Antibody Design Against a Heavy Metal Transport Protein

The target is a heavy metal transport/detoxification protein from Gemmobacter aquaticus, possibly a single domain of it. The site spans two helices and the loops and strand nearby. All structures and binding effects described here come from computation, not measurement.

Target: MIRFNIPDMNCGHCRASIEAALTPMPGVNALRFDIDGRMIEVEGDAPAAEIIQVLDAIGFPAKVLG

Starting antibody Fv: VH: QVQLQESGPGLVKPSETLSLTCSISGVSVNSDYWSWIRQSPGKGLEWIGYIFHSRFIKYNPSLKSRLTISVDTSKNQFSLKITSVTAADTAVYYCASIKYSGPTAFAYWGQGTPVTVSS VL: EIVLTQSPATLSVSPGGRASLSCRASQSIRNHLSWYQQKPGQAPRLVIYGASRRATDISPRFSGSRSGTDFNLTISRMQSGDFAVYFCQQRSSWPLTFGQGTKLEIK

Predicted starting complex, target first:
């Protein structure tokens, strides 16, 4: 499980966009959202670098949280 | 309405390069996950790779060293190249997509294009 | 790589009957399993996604289920258009993989 900070994720429509972009990725098995904390958790074996690249492409720059 | 159509030569000589194009209408090539999938009697359905947003590419590791998937945004197309082909590359080739905002499965398919690798 | 094993390879069912097709995953894939129908000379057609959700315009005679790593596709009241080859496919891990298919034929 890997956590990502997504500063521009501030509402429910942001969640829908992020979910639609990440869910088709092989190795993204579950997503959990903390909108107030600007954070998502990704369960599975998808590489964090690939998740960041997809998020950046849809306008949600992200970085890994330890 | 999203429509996908494969095109390319149906016959390729061994050791040469297989080159296919998928033409897309109804949606931008930059919007969805675009995949190549092939089907042969020996290996059944085999996922080849995908491209998302013209820049995120992932290839099946069994084929990775021989594959290139690319996008031509001006023509709204994406393409597949497989180098150094052998008889094992003989298959029907499909382009297919997982819609950005829809079922997380291959909901859209081209009709398929048969490719034979033969001397 | 995740292997999907379909059984039986061929299933014979009378029209109006009920078919049950099996797909077993070599490891946990949660509900990330889709089913496709393929008729001769045609591309596969999405039938079920998310293990149990019907795709658009798919008859409620089709249902999918999951028990652990075992997945089933059930078709009730078989009609002539249901006789085809069925494939399962997983999206839980890279690379994406398909089962080898079950041919559903008239008994």
């Amino acid at each position: 499980m890997i956590r990502f900070n997504i500063p521009d994720m501030n509402c429910g429509h942001c969640r829908a966009s992020i979910e639609a972009a990440l869910t088709p990725m092989p190795g993204v098995n579950a997503l959990r959202f903390d909108i107030d904390g600007r954070m998502i958790e990704v369960e599975g074996d998808a590489p964090a670098a690939e998740i960041i690249q997809v998020l950046d492409a849809i306008g949600f720059p992200a970085k890994v949280l330890g | 309405q999203v429509q996908l159509q494969e095109s390319g030569p149906g016959l390729v000589k061994p050791s040469e390069t297989l080159s296919l194009t998928c033409s897309i209408s109804g949606v931008s090539v930059n919007s969805d996950y675009w995949s190549w999938i092939r089907q042969s009697p020996g290996k059944g359905l085999e996922w080849i790779g995908y491209i998302f947003h013209s820049r995120f590419i992932k290839y099946n590791p069994s084929l990775k060293s021989r594959l290139t998937i690319s996008v031509d945004t001006s023509k709204n197309q994406f393409s597949l190249k497989i180098t150094s082909v052998t008889a094992a590359d003989t298959a029907v080739y499909y382009c297919a997509s997982i819609k950005y905002s829809g079922p997380t499965a291959f909901a859209y398919w081209g009709q398929g294009t048969p490719v034979t690798v033969s001397s | 790589e995740i292997v999907l094993t379909q059984s039986p390879a061929t299933l014979s069912v009378s029209p109006g009957g009920r078919a049950s097709l099996s797909c077993r995953a070599s490891q946990s894939i949660r509900n990330h399993l889709s089913w496709y129908q393929q008729k001769p000379g045609q591309a596969p057609r999405l039938v079920i996604y998310g293990a149990s959700r019907r795709a658009t315009d798919i008859s409620p005679r089709f249902s999918g289920s999951r028990s652990g790593t075992d997945f089933n596709l059930t078709i009730s009241r078989m009609q002539s258009g249901d006789f085809a080859v069925y494939f399962c496919q997983q999206r839980s891990s890279w690379p994406l993989t398909f089962g080898q298919g079950t041919k559903l034929e008239i008994k």

H: and L: mark the antibody's heavy and light chains, each numbered sequentially; unprefixed residues are the target's. Each candidate is built from and compared with the reference, the best design so far.

1. What does H:Y100L/H:T104Y/L:R91F/L:S93P do to the starting design? Result: It ranks worse, with no reliable pose. Originally, H:Y100 lies against A20 and A21 and hydrogen-bonds to the S17 backbone, H:T104 touches T23, L:R91 bonds to the T23 backbone, and L:S93 bonds to D45. Removing these polar groups may be costly, but no swap can be singled out.

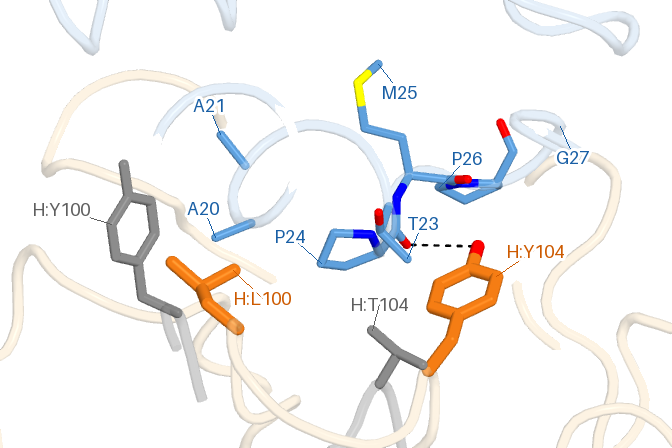
H:Y100L/H:T104Y near A20, A21 and T23, with old side chains gray, new ones orange and target residues blue. In every panel, a dashed line is a polar contact in that particular model; the description keeps to bonds found in a majority of the models.

2. How does H:H53F fare in CDR-H2? Result: Predicted affinity decreases. H:H53 rests against A57 on a target helix. Phenylalanine is larger and lacks the ring nitrogens, so size or polarity may matter, but the complex is too uncertain to tell.

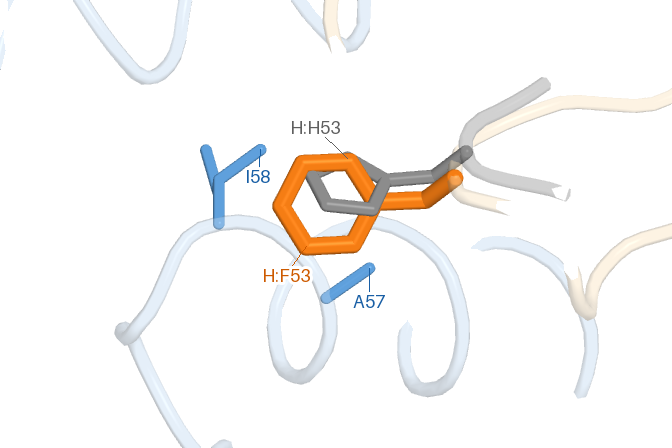
H:H53F beside A57 and I58.

3. What about H:F56W, in the same loop? Result: Predicted binding is essentially unchanged. H:F56 lies on Q53 and V54; tryptophan also reaches M25 and E50 and hydrogen-bonds to Q53. H:H53 gains a bond to the A57 backbone, but the H:Y50–P26, H:Y100–A21 and L:R30–E43 contacts disappear, perhaps cancelling the gains.

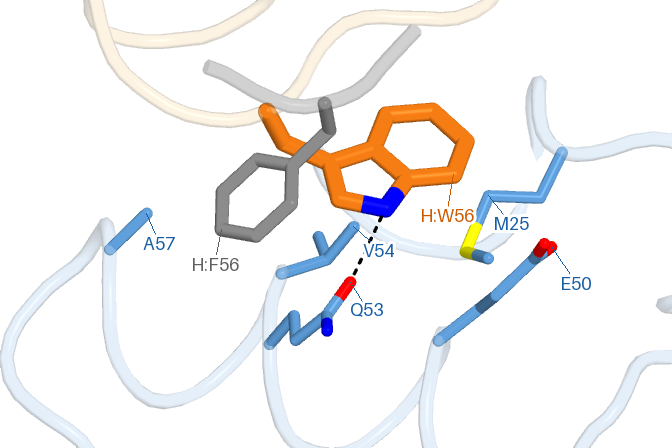
H:F56W among M25, E50, Q53 and V54.

4. How does CDR-L3 respond to L:R91F/L:S92F/L:S93P? Result: Predicted binding is weaker, and the pose is unresolved. The original side chains hydrogen-bond to the T23 backbone, N29 and D45, respectively. None of the replacements can do so, which may suit this polar patch poorly.

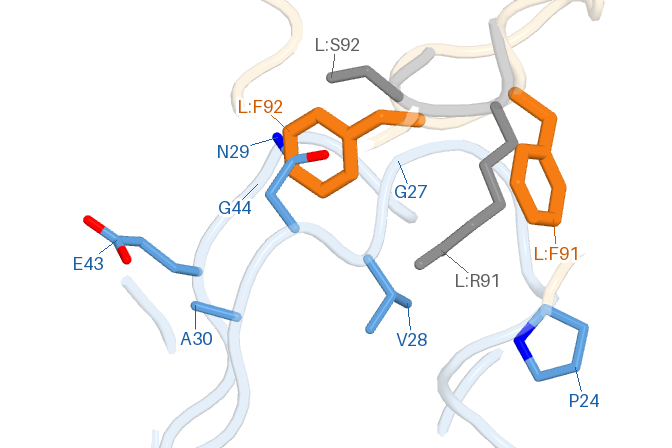
L:S92F/L:R91F near P24, G27 and N29, overlaid on the reference pose.

5. Where does H:Y100R/L:R91N/L:S92Y rank? Result: It ranks worse. Arginine puts a charge where H:Y100 covers A20 and A21, while the light-chain swaps alter the partners of T23 and N29. Without a dependable pose, the cause stays open.

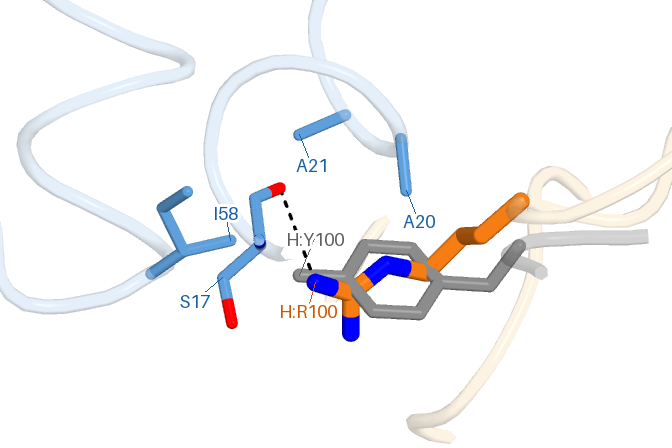
H:Y100R near S17, A20 and A21.

6. What follows from H:K58R/L:R30I/L:R91Y/L:L96Y? Result: Predicted affinity decreases, and no clear pose emerges. H:K58 and L:R30 form salt bridges with E50 and E43, and isoleucine cannot keep the latter. The tyrosines might also crowd the stretch from T23 to P26, where L:L96 sits.

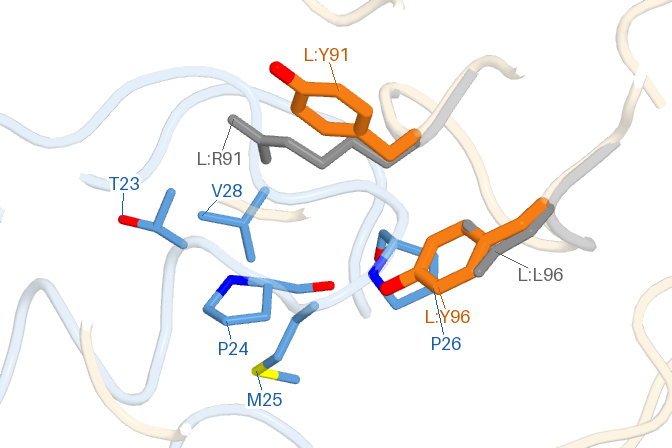
L:R91Y/L:L96Y near T23 to P26, overlaid on the reference pose.

7. What does adding a hydroxyl through H:F56Y do? Result: Predicted affinity increases greatly, making this the reference. The ring stays on Q53 and V54, and now also touches and hydrogen-bonds to E50. H:H53 gains contact with I58 and L:W94 with E50, although the H:Y50–P26 packing, L:R30–E43 bridge and L:H32–N29 bond fade. Tryptophan touches E50 without bonding to it, so a hydroxyl placed at the carboxylate is the likely advantage.

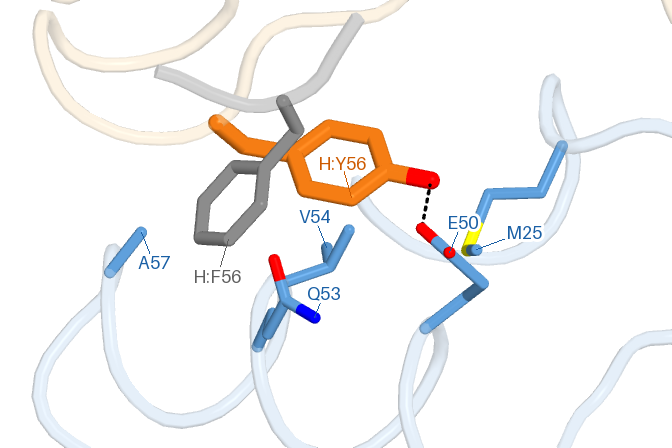
H:F56Y beside E50, Q53 and V54.

8. How does L:S92Y fare alone? Result: It ranks worse. The backbone bond to G27 persists, and tyrosine adds packing and a hydrogen bond with D45. These contacts do not explain the decline.

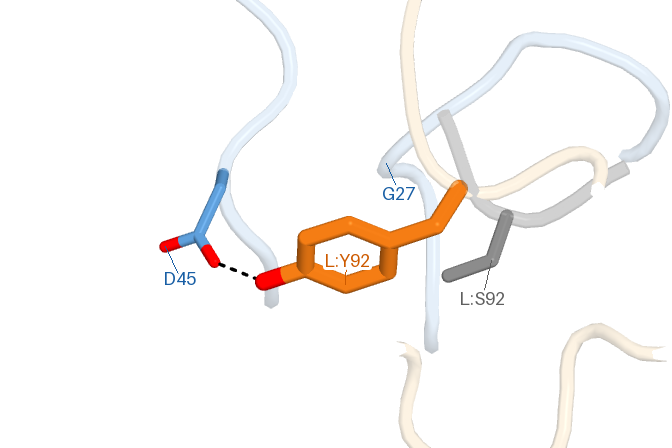
L:S92Y with G27 and D45.

9. What comes of H:Y56F/H:Y100R/L:N31G/L:S92Y? Result: Predicted binding is much weaker, with no trustworthy pose. Removing the hydroxyl that bonds to E50 undoes candidate 7 and probably contributes. The other swaps may too, including the one at L:N31, which has no stable target contact.

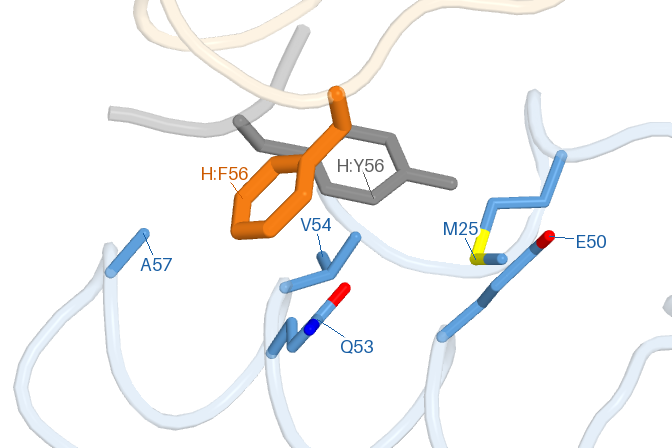
H:Y56F beside E50, Q53 and V54.

10. What is the effect of H:Y33I/H:Y50L/L:W94Y? Result: The candidate ranks far worse and cannot be placed reliably. H:Y33 bonds to the A21 backbone and lies against P24, H:Y50 grazes P26, and L:W94 covers M25, P26 and E50. Shrinking these aromatics plausibly leaves the nonpolar loop poorly covered.

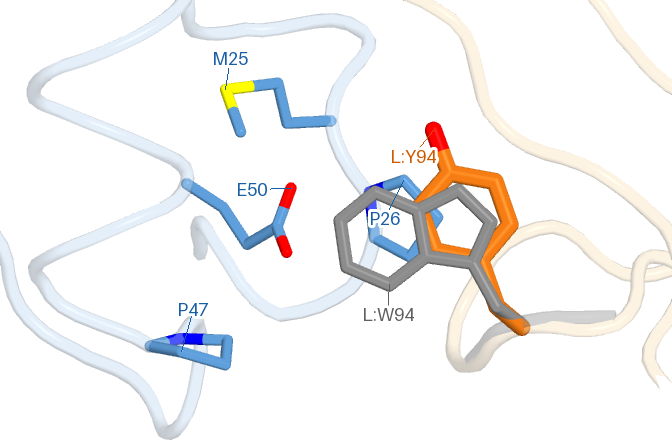
L:W94Y near M25, P26 and E50, overlaid on the reference pose.

11. How does H:K58N/H:I98M/L:R91A compare? Result: Predicted affinity decreases sharply. Asparagine cannot form the H:K58 salt bridge with E50, methionine replaces the branched side chain on P24, and alanine cannot supply the L:R91 bond to T23. The pose is uncertain, and any of these could matter.

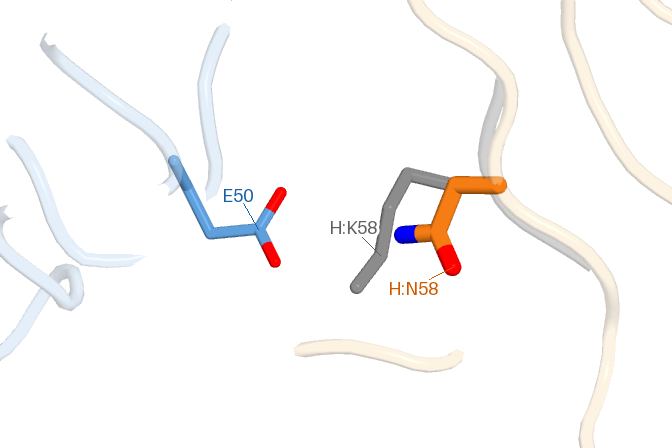
H:K58N facing E50, overlaid on the reference pose.

12. What happens with H:Y33W/H:F52Y/H:Y56Q/H:T104V? Result: It ranks much worse, without a settled pose. The hydroxyls bonding to A21 and E50 go, as does the ring on Q53 and V54, and valine replaces threonine beside T23. H:F52 sits among A21, V54 and I58, where an added hydroxyl may lack a partner.

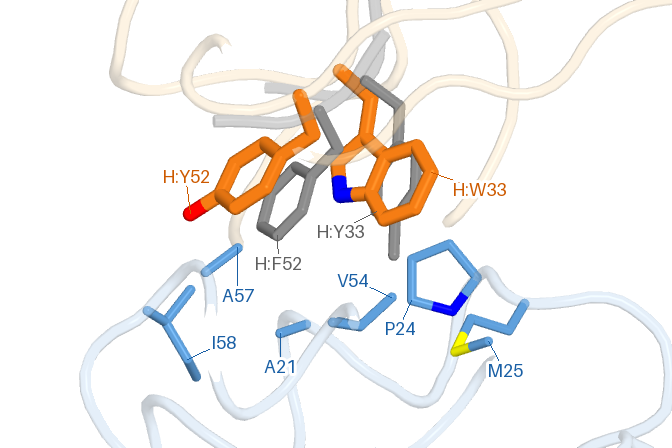
H:Y33W/H:F52Y near A21, P24, V54 and I58, overlaid on the reference pose.

13. What does rebuilding CDR-L3 with L:R91K/L:S92V/L:S93F/L:W94Y do? Result: Predicted binding is far weaker. L:K91 trades the T23 bond for backbone bonds to P24, M25 and G27, while position L:92 loses its G27 bond. L:V92 and L:F93 press nonpolar groups against charged D45, and L:Y94 keeps P26 but gives up M25 and E50. These changes may outweigh the gains, which include an L:R30–D45 salt bridge.

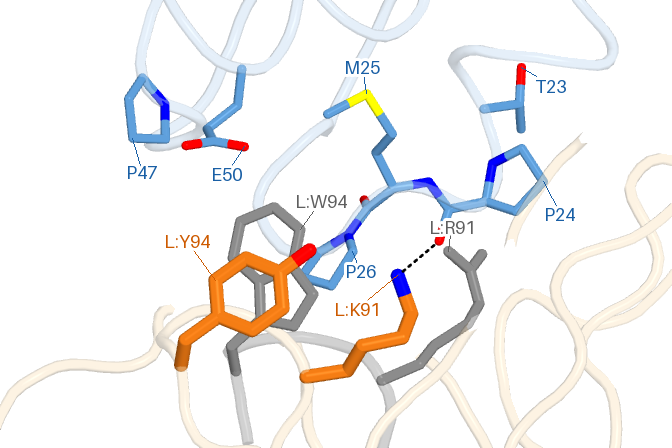
L:R91K/L:W94Y near P24, M25, P26 and E50.

14. How does H:Y100N/H:T104P/L:R91N/L:S92Y fare? Result: Predicted affinity increases, and all four swaps enter the reference. H:P104 packs against P24 instead of T23, L:N91 bonds to the P24 backbone, and L:Y92 lies against G27 and bonds to D45. H:N100 only brushes the target, giving up the S17 bond; the H:R55–D56 bridge and H:I98–P24 packing also lapse. Since L:S92Y alone ranks worse, and the light-chain pair also appears in candidate 5, context seems to matter.

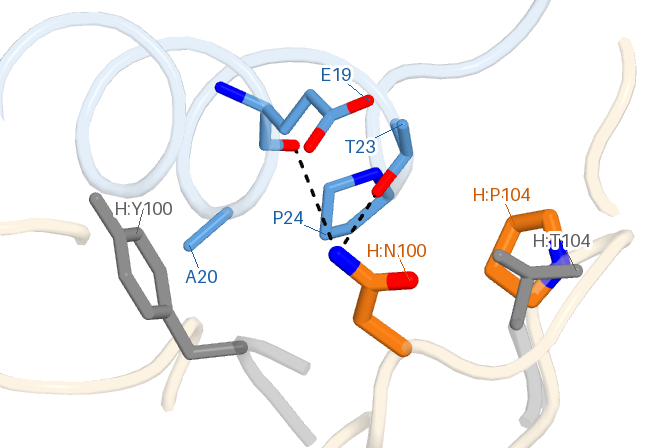
H:Y100N/H:T104P near A20, T23 and P24, with the earlier binder overlaid on the new pose.

15. What does H:I98P do in CDR-H3? Result: It ranks far worse. Both residues merely graze P24. L:W94 loses M25 while other light-chain contacts appear, so the contacts give no clear explanation. Proline restricts the backbone and removes its amide hydrogen, possibly distorting the loop.

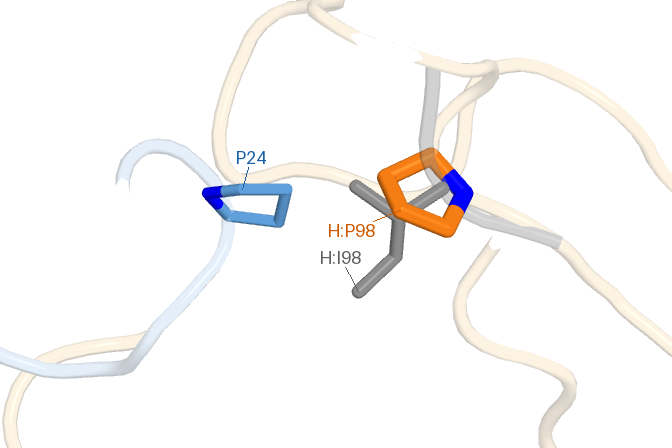
H:I98P beside P24.

16. What is the outcome of H:R55K/H:G102I/L:R30H? Result: Predicted binding is stronger, and this becomes the reference. H:G102 has no stable contact, whereas isoleucine nestles against T23, V28 and N29. H:K55 stays on A57, and L:H30 only skims N29 and D45. L:W94 gains P47, while L:N91 loses its P24 bond. The new hydrophobic packing is a plausible cause, though no candidate isolates it.

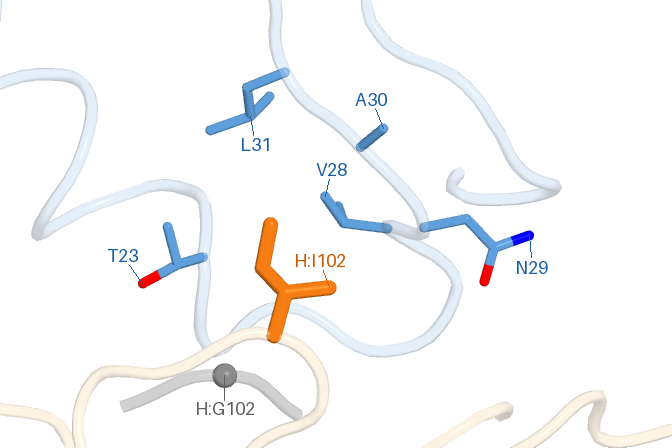
H:G102I against T23, V28 and N29.

Candidate 16 is the best overall and ranks far better than the start, with a confidently predicted interface. It carries H:F56Y/H:Y100N/H:T104P/L:R91N/L:S92Y/H:R55K/H:G102I/L:R30H.

Final design: VH: QVQLQESGPGLVKPSETLSLTCSISGVSVNSDYWSWIRQSPGKGLEWIGYIFHSKYIKYNPSLKSRLTISVDTSKNQFSLKITSVTAADTAVYYCASIKNSIPPAFAYWGQGTPVTVSS VL: EIVLTQSPATLSVSPGGRASLSCRASQSIHNHLSWYQQKPGQAPRLVIYGASRRATDISPRFSGSRSGTDFNLTISRMQSGDFAVYFCQQNYSWPLTFGQGTKLEIK

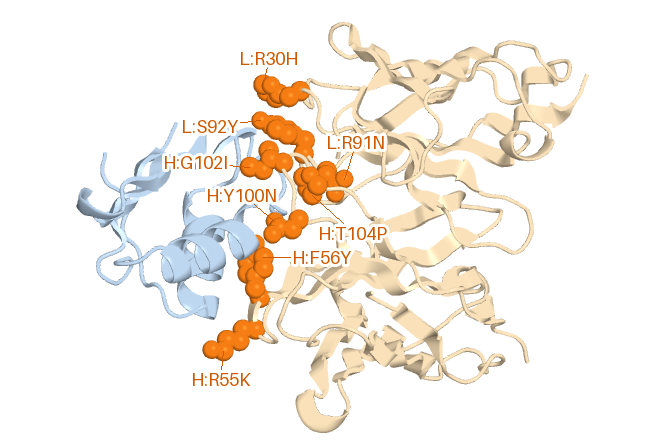
The final complex, with the target pale blue, the binder pale orange and side chains that differ from the start as orange spheres.

What does this target want? The predictions most clearly favor tyrosine at H:56, its ring on Q53 and V54 and its hydroxyl bonded to E50, which also pairs with positively charged H:K58. They favor nonpolar cover nearby: H:F52 on A21, V54 and I58; H:Y33, H:I98 and H:P104 on P24; L:W94 and L:L96 on P26; and H:I102 on T23 and V28. Polar groups complete the modelled interface, with H:Y33 bonding to the A21 backbone, H:N100 to T23, L:H32 to N29, and L:Y92 to G27, N29 and D45. Most of these preferences rest on retained contacts or grouped swaps.

The single swaps argue against proline at H:98, phenylalanine at H:53, and tyrosine at L:92 without its accompanying swaps. More tentatively, the predictions disfavor shrinking the aromatics around P24 to P26, removing the partners of E50, and placing nonpolar side chains against D45.